Side-chain swaps in a minibinder against an Actinoplanes STAS domain-containing protein

The target, possibly one domain of the full protein: MTVPYLPLPAAENEAINVPPPSVTSSGTTALIEIGVRGRWSYELGADVSAGIRQQLVQRPSAMIIDLCELLDAEGTSLALWLATRRACTAIRPPIALALCLPARTMLDRRLRRIDPTRLPRFTTMCEARAAMTKRRKSADLTVRR

The starting binder, 63 residues long: RRRRRRRRRRKKKLKKELKKEFIFAIAFFYDFFKNSGFGFSNIPAFFRRMAKDFKAILESVQQ

The two are predicted to dock like this:
């Protein structure tokens, strides 16, 4: 029964560090964190979209989407992040949005090229949380006078 | 020459995948705004801005 029946992917090294696709959420309405893990696909995109919808209906003040464990070699997920940004700015009061993703990925390059200064991007969740806490506090003062 | 043709095919496939992703994302948020109870004042602007984003995405792939 000890047959190594687990088929190795055709490129063993390429598959070793690919986490199973998943979407997680945590935090409070003050700051929601959505984690996205695994290889980008149609199925993962649908799960991420559903998770975003579930959080947006709670009307959070801020949201971070953590893409550091997302494998998106061609950067095709870009469309969803831009659409999410447009949705967050259209909602009233506006929802602050930030991404956490590795530098120098194709996704990072595409985001820089299309929206170089508008969508905050960080390489660690620690930095993202710190920035969004300051941003949330500033937004509260603006709304309250 | 063969490398140039392979690169062109890869870009064409990438554009098709980006278009599918763009259409899905727009349709998803259109449905979200219609069904969420948020203010629904500017769907045409949302579409117009997303179309501009899509054009910029396609141009980035051409380069």
């Amino acid at each position: 029964m000890t047959v190594p029946y687990l088929p190795l992917p055709a490129a063993e090294n390429e598959a070793i560090n690919v986490p199973p696709p998943s979407v997680t959420s945590s935090g409070t309405t003050a700051l929601i964190e959505i984690g996205v893990r695994g290889r980008w696909s149609y199925e993962l995109g649908a799960d991420v979209s559903a998770g975003i919808r579930q959080q947006l209906v709670q009307r959070p003040s801020a949201m971070i989407i953590d893409l550091c464990e997302l494998l998106d070699a061609e950067g095709t997920s870009l469309a969803l992040w831009l659409a999410t940004r447009r949705a967050c700015t259209a909602i009233r009061p506006p929802i602050a949005l930030a991404l956490c993703l590795p530098a120098r990925t194709m996704l990072d390059r595409r985001l820089r090229r299309i929206d170089p200064t508008r969508l905050p991007r960080f390489t660690t969740m620690c930095e993202a949380r710190a920035a969004m806490t300051k941003r949330r506090k500033s937004a509260d003062l603006t709304v309250r006078r | 020459r063969r490398r140039r043709r392979r690169r062109r095919r890869r870009k064409k496939k990438l554009k098709k995948e980006l278009k599918k992703e763009f259409i899905f994302a727009i349709a998803f948020f259109y449905d979200f705004f219609k069904n969420s109870g948020f203010g629904f004042s500017n769907i045409p602007a949302f579409f117009r801005r997303m179309a501009k984003d899509f054009k910029a995405i396609l141009e980035s792939v051409q380069q």

The site was largely helical. Target L80, L82, A83 and A87 formed a nonpolar floor, with W40, Y42 and T76 toward one end, I91 toward the other, and several arginines around it. The binder covered it with two helices joined by a loop. All structures and binding outcomes here were computed, and none was measured.

The first mutant carried F32→Y and V61→Q. In the binder's first helix, F32 had rested against target R53 and L56, while V61, in the second, had grazed R110. There was reason to expect much weaker binding. No reliable pose emerged, so neither swap could be singled out.

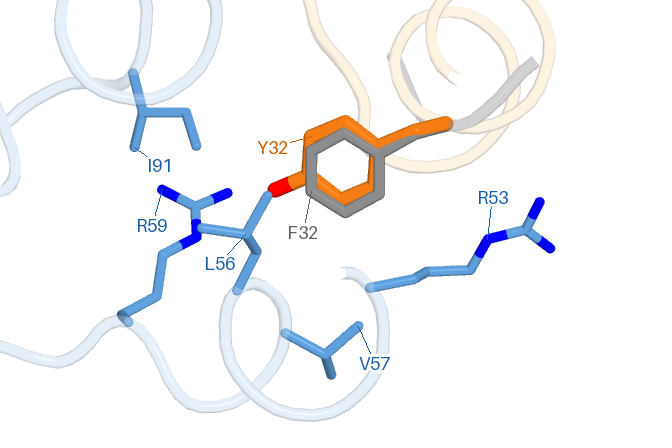
F32→Y near target R53, L56 and I91, with the old side chain gray, the new one orange and target residues blue. These views use one predicted model apiece and draw its polar contacts as dashes; a bond that most other predictions lack is treated as absent in the text.

The next mutant combined D31→W, M50→Y and V61→Y. Binder D31 had formed a salt bridge with target R53, M50 had lain against A83 and R86, and V61 had brushed R110. With these swaps in place, predicted binding fell sharply. The placement was uncertain, but losing a charge pair or crowding the interface with rings could have been responsible.

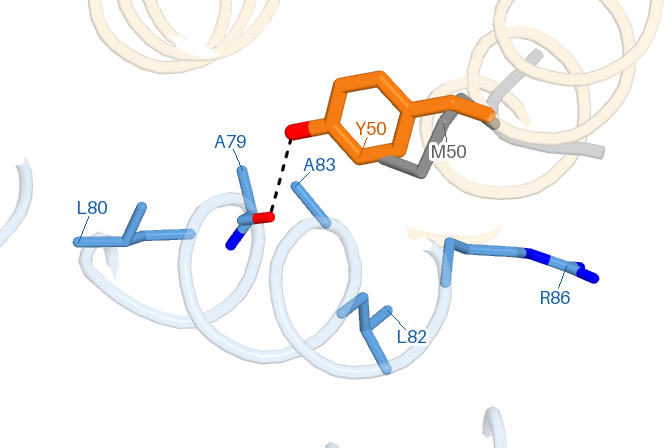
M50→Y near target L82, A83 and R86.

F32→K and M50→W changed the binder residues covering target R53 and L56, and A83 and R86, respectively. The prediction suggested a far less potent binder than the start, which remained the running best. Again there was no dependable pose. Lysine may have been repelled by target R53, or tryptophan may have been too large over A83.

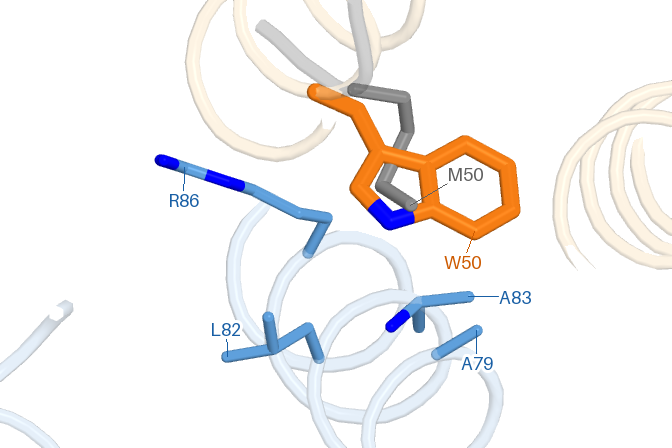
M50→W laid onto the earlier design's pose, near target A79, A83 and R86.

L18→H and E21→T lay in the first helix, where both old residues had touched target T76 and E21 had also hydrogen-bonded to W40. Stronger binding was expected, and both swaps entered the running best. Binder H18 stayed on target T76, while T21 hydrogen-bonded to the T76 backbone and met S77 and A79. The short threonine plausibly suited a close approach to the main chain, though its effect was not separated from the histidine's.

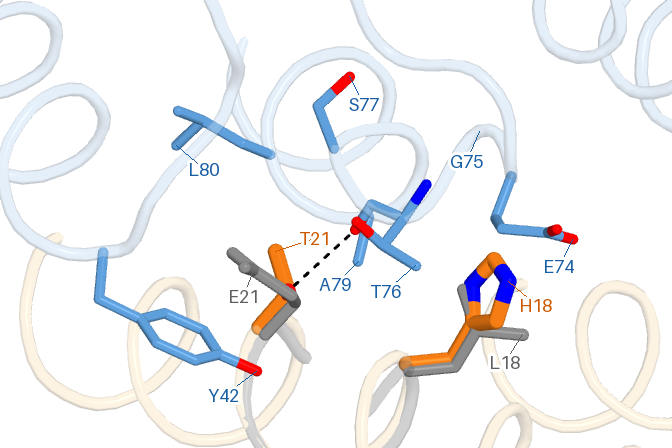
E21→T and L18→H near target T76, S77 and A79.

H18→Y and A56→M altered the binder's contacts with target T76 and I114. Predicted binding stayed level, and neither swap was kept. The tyrosine hydrogen-bonded to target R110 and the backbone of E74 and G75, while methionine stayed on I114. Binder E17 lost its hydrogen bonding to target Y42, perhaps offsetting the gain.

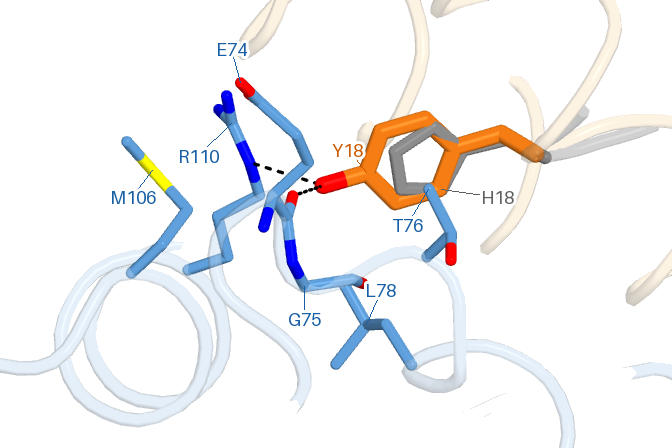
H18→Y near target E74, G75, T76 and R110.

F22→Y, F24→Q and R49→G came together. Binder F22 had skimmed target A79, F24 had covered G45, A46 and S49, and R49 had sat against R86. The mutant was predicted to bind more potently and became the running best, with all three swaps kept. Binder Q24 hydrogen-bonded to the backbone of target Y42, and the G49 backbone bonded to R86, while Y22 still only skimmed A79. Relief of the repulsion between arginines and the new polar contacts were both plausible contributors.

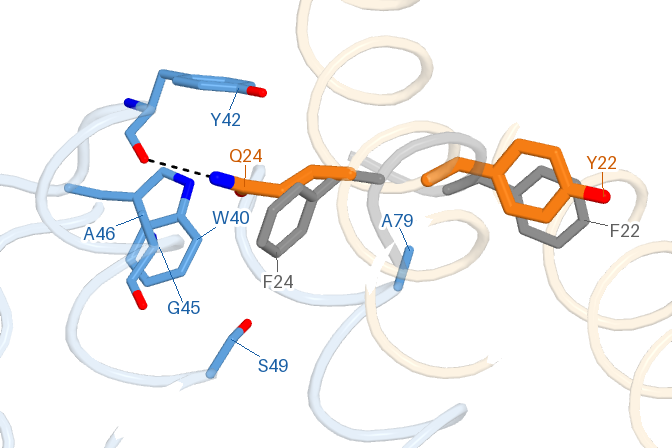
F24→Q and F22→Y near target Y42, G45 and A79.

F40→P changed a binder loop residue lying on target I91, and S60→D a second-helix residue hydrogen-bonded to R110. Binding was expected to be neither stronger nor weaker, so the running best stood. Aspartate formed salt bridges with target R110 and R113, and proline met A90. However, the loop lost its backbone hydrogen bonds to target A90 and R92, a possible cost of proline's restricted geometry.

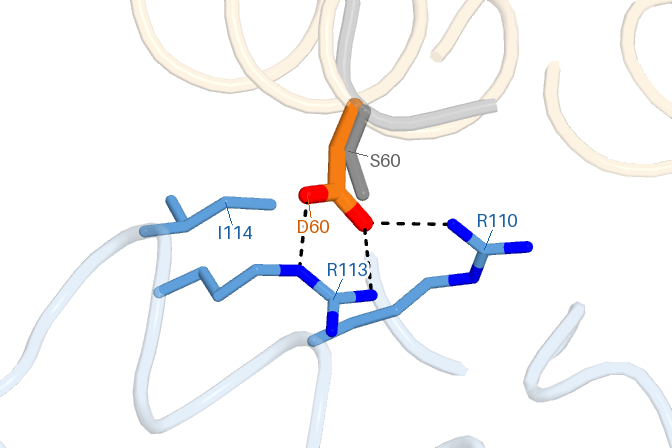
S60→D near target R110, R113 and I114.

S60→D was then combined with E17→K and K55→E. Binder S60 had bonded to target R110, E17 had touched T76, and K55 had lacked a steady partner. Computed binding held level, and the swaps were dropped. Binder K17 paired with target E74, and D60 with R110 and R113. Such salt bridges may barely repay the cost of shedding water.

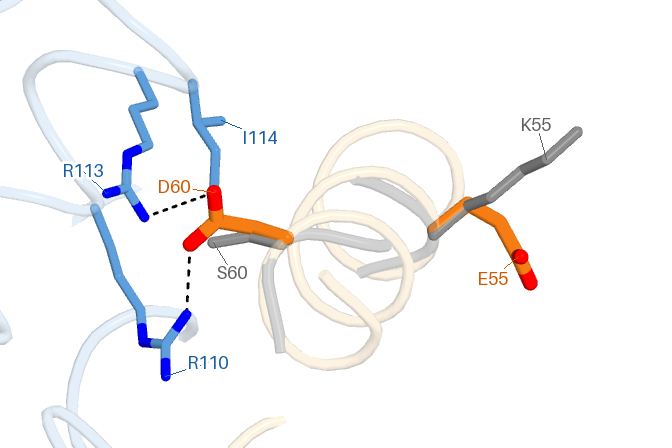
S60→D and K55→E, with target R110, R113 and I114.

F32→L and M50→K replaced the binder's ring on target R53, L56 and I91 and its methionine on A83. The modelled mutant bound far less potently than the running best. Leucine kept target R53 and L56 but missed I91, lysine hardly reached A83 or R86, and the binder loop lost backbone hydrogen bonds. A positive charge over a nonpolar patch beside R86 was a likely liability.

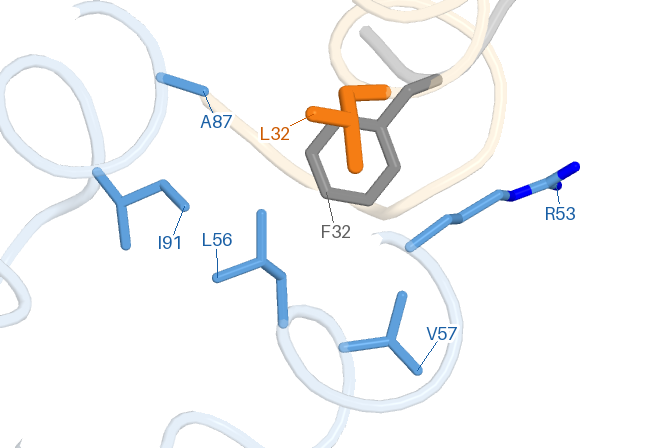
F32→L near target R53, L56 and I91.

F28→L and F32→A removed two first-helix rings, one from target S49, I52 and R53, the other from R53, L56 and I91. There was reason to expect little change in binding, and the running best stayed. Leucine preserved the partners of binder F28, while alanine made no lasting contact. The ring at 32 thus seemed dispensable, at least alongside L28, which shifted suspicion toward position 50 in the previous mutant.

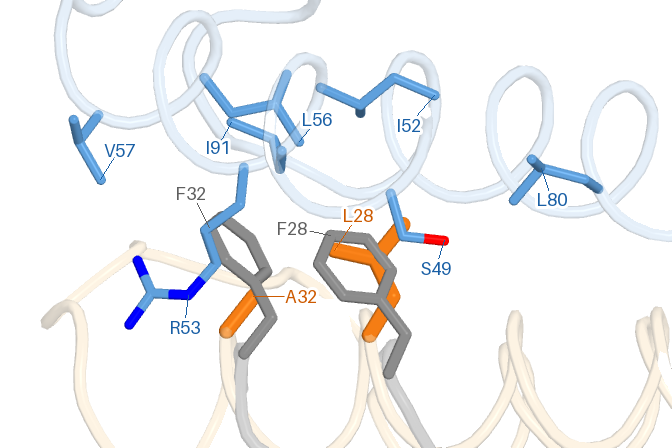
F28→L and F32→A near target S49, I52, R53 and L56.

A25→L and F46→L changed binder residues seated on target L80, and on R86 and A87. With both in place, predicted binding fell steeply. Binder L25 reached target A79 as well as L80, and L46 kept only R86. Binder T21 lost its hold on the target's T76 backbone and S77, suggesting that extra bulk at 25 had pried the helix away.

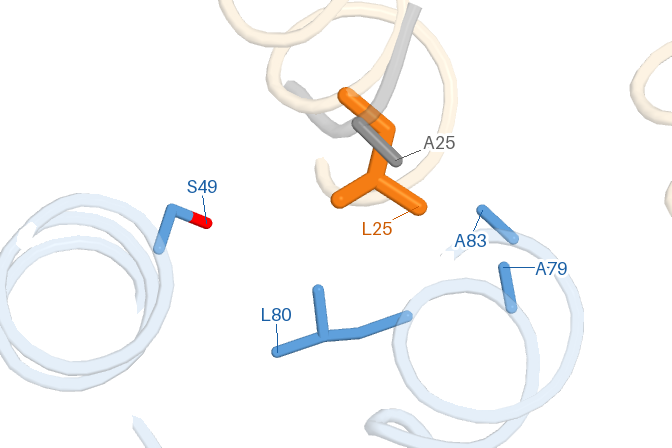
A25→L near target A79, L80 and A83.

Another mutant joined E17→K, A25→T and S60→D, at positions that had contacted target T76, L80 and R110. It was predicted to be about as potent as the running best and was not adopted. The salt bridges to target E74, R110 and R113 reappeared, and threonine stayed on L80. Apparently position 25 had room for a modest enlargement.

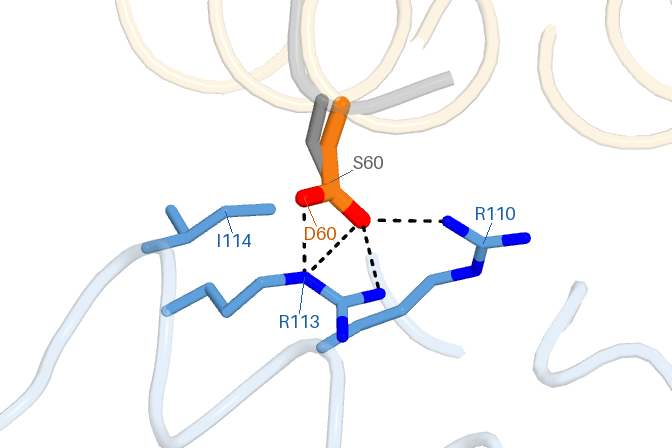
S60→D beside target R110, R113 and I114.

F28→M, F40→P and F46→V replaced three binder rings. F28 had touched target S49, I52 and R53, F40 had touched I91, and F46 had covered R86 and A87. Expected binding was much the same, and none was kept. Methionine held the same partners, proline met target A90, and valine only brushed R86 and A90. Tolerance of a smaller residue at 46 pointed toward A25→L as the earlier problem, without proving it.

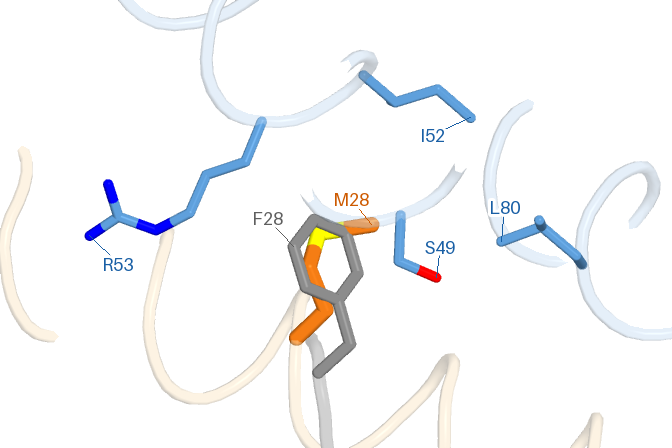
F28→M near target S49, I52, R53 and L80.

E17→S, F33→H and F38→H followed. Binder E17 had touched target T76, F33 had grazed A87, and F38 had nestled among L56, V57, R59 and I91. Predicted binding stayed level, leaving the running best unchanged. Serine kept target T76, binder H33 had no steady partner, and H38 hydrogen-bonded to target R59. New packing of binder F40 against target A87 and A90 may have compensated for lost loop contacts.

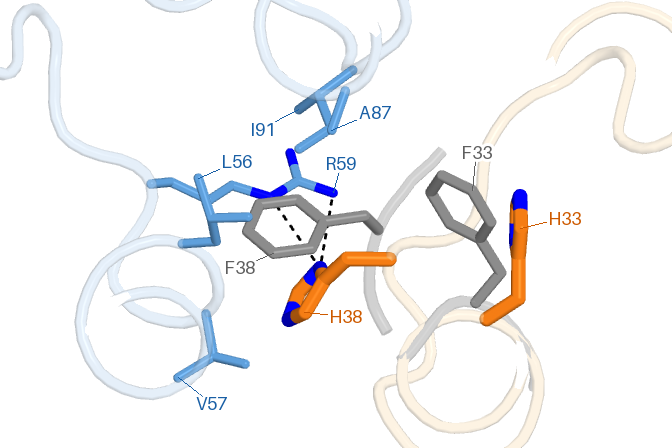
F38→H and F33→H near target L56, R59, A87 and I91.

T21→N, D53→I and S60→P altered three polar contacts. Binder T21 had bonded to target W40 and the T76 backbone, D53 had paired with R86, and S60 had bonded to R110. The prediction was for a less potent binder. Asparagine kept the bond to target W40 but not to T76, isoleucine lay on L82 and I114 with no salt bridge, and proline scarcely met R110 or R113. Any of these losses, or proline's strain on the helix, could have mattered.

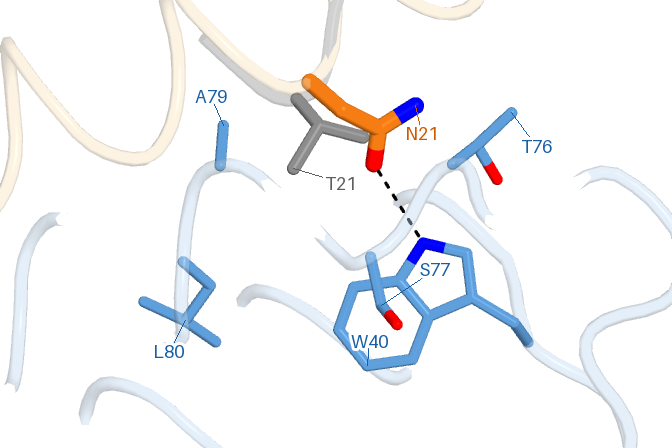
T21→N near target W40, T76 and S77.

H18→Y was paired with A56→K, at binder positions resting on target T76 and I114. There was reason to expect similar binding, and the pair was left behind. Tyrosine again bonded to target R110 and the E74 and G75 backbone, while lysine lay on I114, presumably through its nonpolar stem. The contacts did not explain why the added bonds brought no gain.

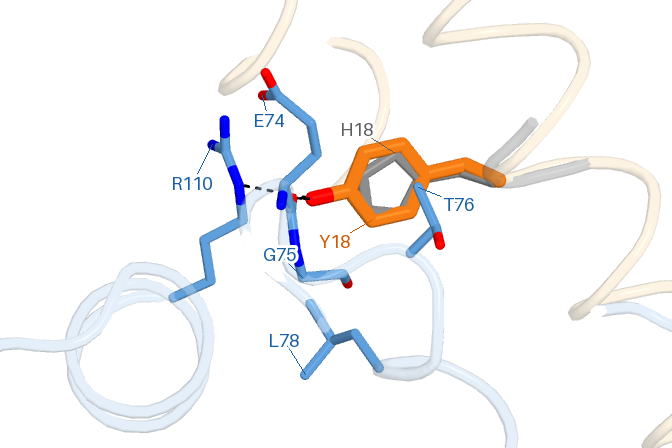
H18→Y near target E74, G75, L78 and R110.

L14→Y and M50→L changed the binder side chains against target E74 and A83. With these in place, computed binding held steady, and the running best stood. Tyrosine added a hydrogen bond to target E74, and leucine stayed on A83. Position 50 therefore appeared to accept another medium-sized aliphatic residue.

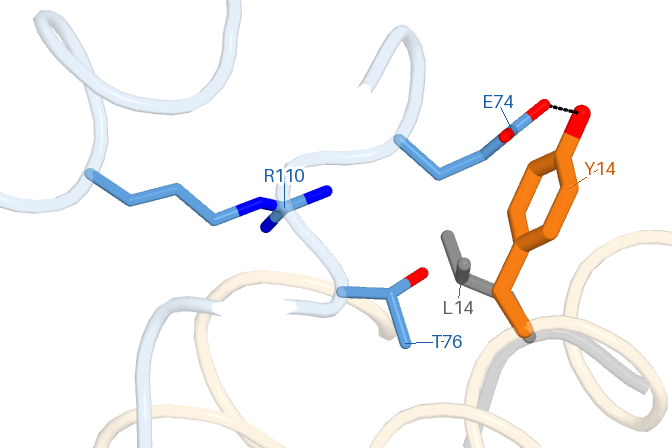
L14→Y near target E74, T76 and R110.

Y22→L, Q24→V and Q63→D were tried together. Binder Y22 had skimmed target A79, Q24 had bonded to the Y42 backbone, and the terminal Q63 had bonded to R113. The mutant was predicted to bind far less potently. Leucine settled against target A79 and valine against Y42, but both hydrogen bonds vanished, and aspartate only grazed R113. Nonpolar contact seemingly could not replace the glutamines' bonds, the ring at 22, or both.

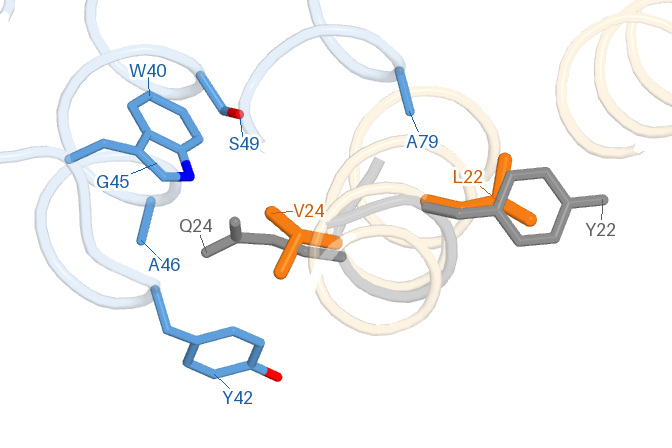
Q24→V and Y22→L near target Y42, G45 and A79.

Y22→K and F33→Y changed binder residues in only light contact with target A79 and A87. Much weaker binding was expected. Neither new side chain found a steady partner, and the pose shifted, taking binder L14, E17 and H18 off target E74 and T76. The old residues may have helped position the helices, though their sparse target contacts left the cause unclear.

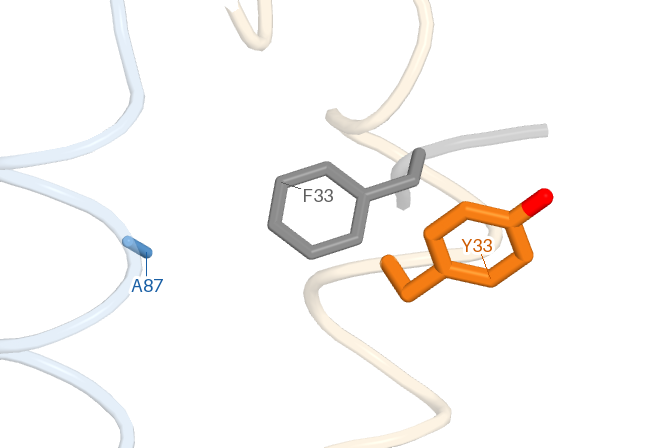
F33→Y near target A87.

The best design overall carried L18→H, E21→T, F22→Y, F24→Q and R49→G. It had a confidently modelled interface and was predicted to bind far better than the start.

Its sequence: RRRRRRRRRRKKKLKKEHKKTYIQAIAFFYDFFKNSGFGFSNIPAFFRGMAKDFKAILESVQQ

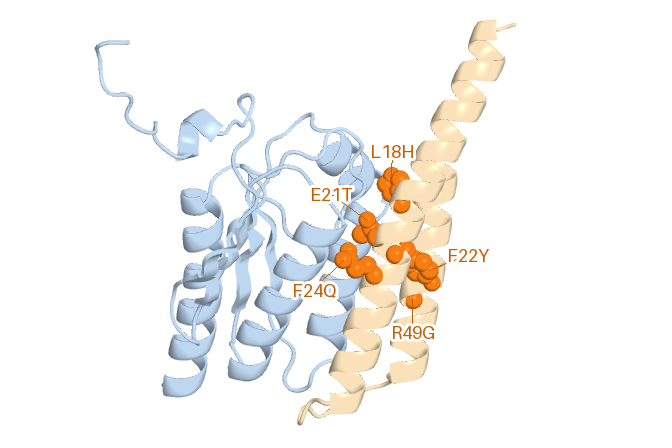
The final complex, with the target pale blue, the binder pale orange and side chains that differ from the start as orange spheres.

Along the binder's first helix, the predictions favored polar side chains that reached the target's backbone: threonine at 21 for T76 and glutamine at 24 for Y42, accompanied by histidine at 18 and an aromatic ring at 22. Over the nonpolar floor, they favored a small residue at binder position 25 and methionine or leucine at 50. Position 28 accepted several hydrophobic side chains. Binder F29 and I57 also covered that floor, although neither was varied.

Around target R86, the favored arrangement was aspartate at binder position 53 and glycine in place of arginine at 49. Extra salt bridges from positions 17 and 60 brought no clear predicted benefit. The changes to avoid, each inferred from mutants with several swaps, were leucine at 25, a large ring or positive charge at 50, loss of the ring at 22, and loss of the polar contacts at 21, 24 and 53. Tyrosine, lysine or leucine at 32 and swaps at 61 also warranted caution, having appeared only in mutants predicted to bind far more weakly.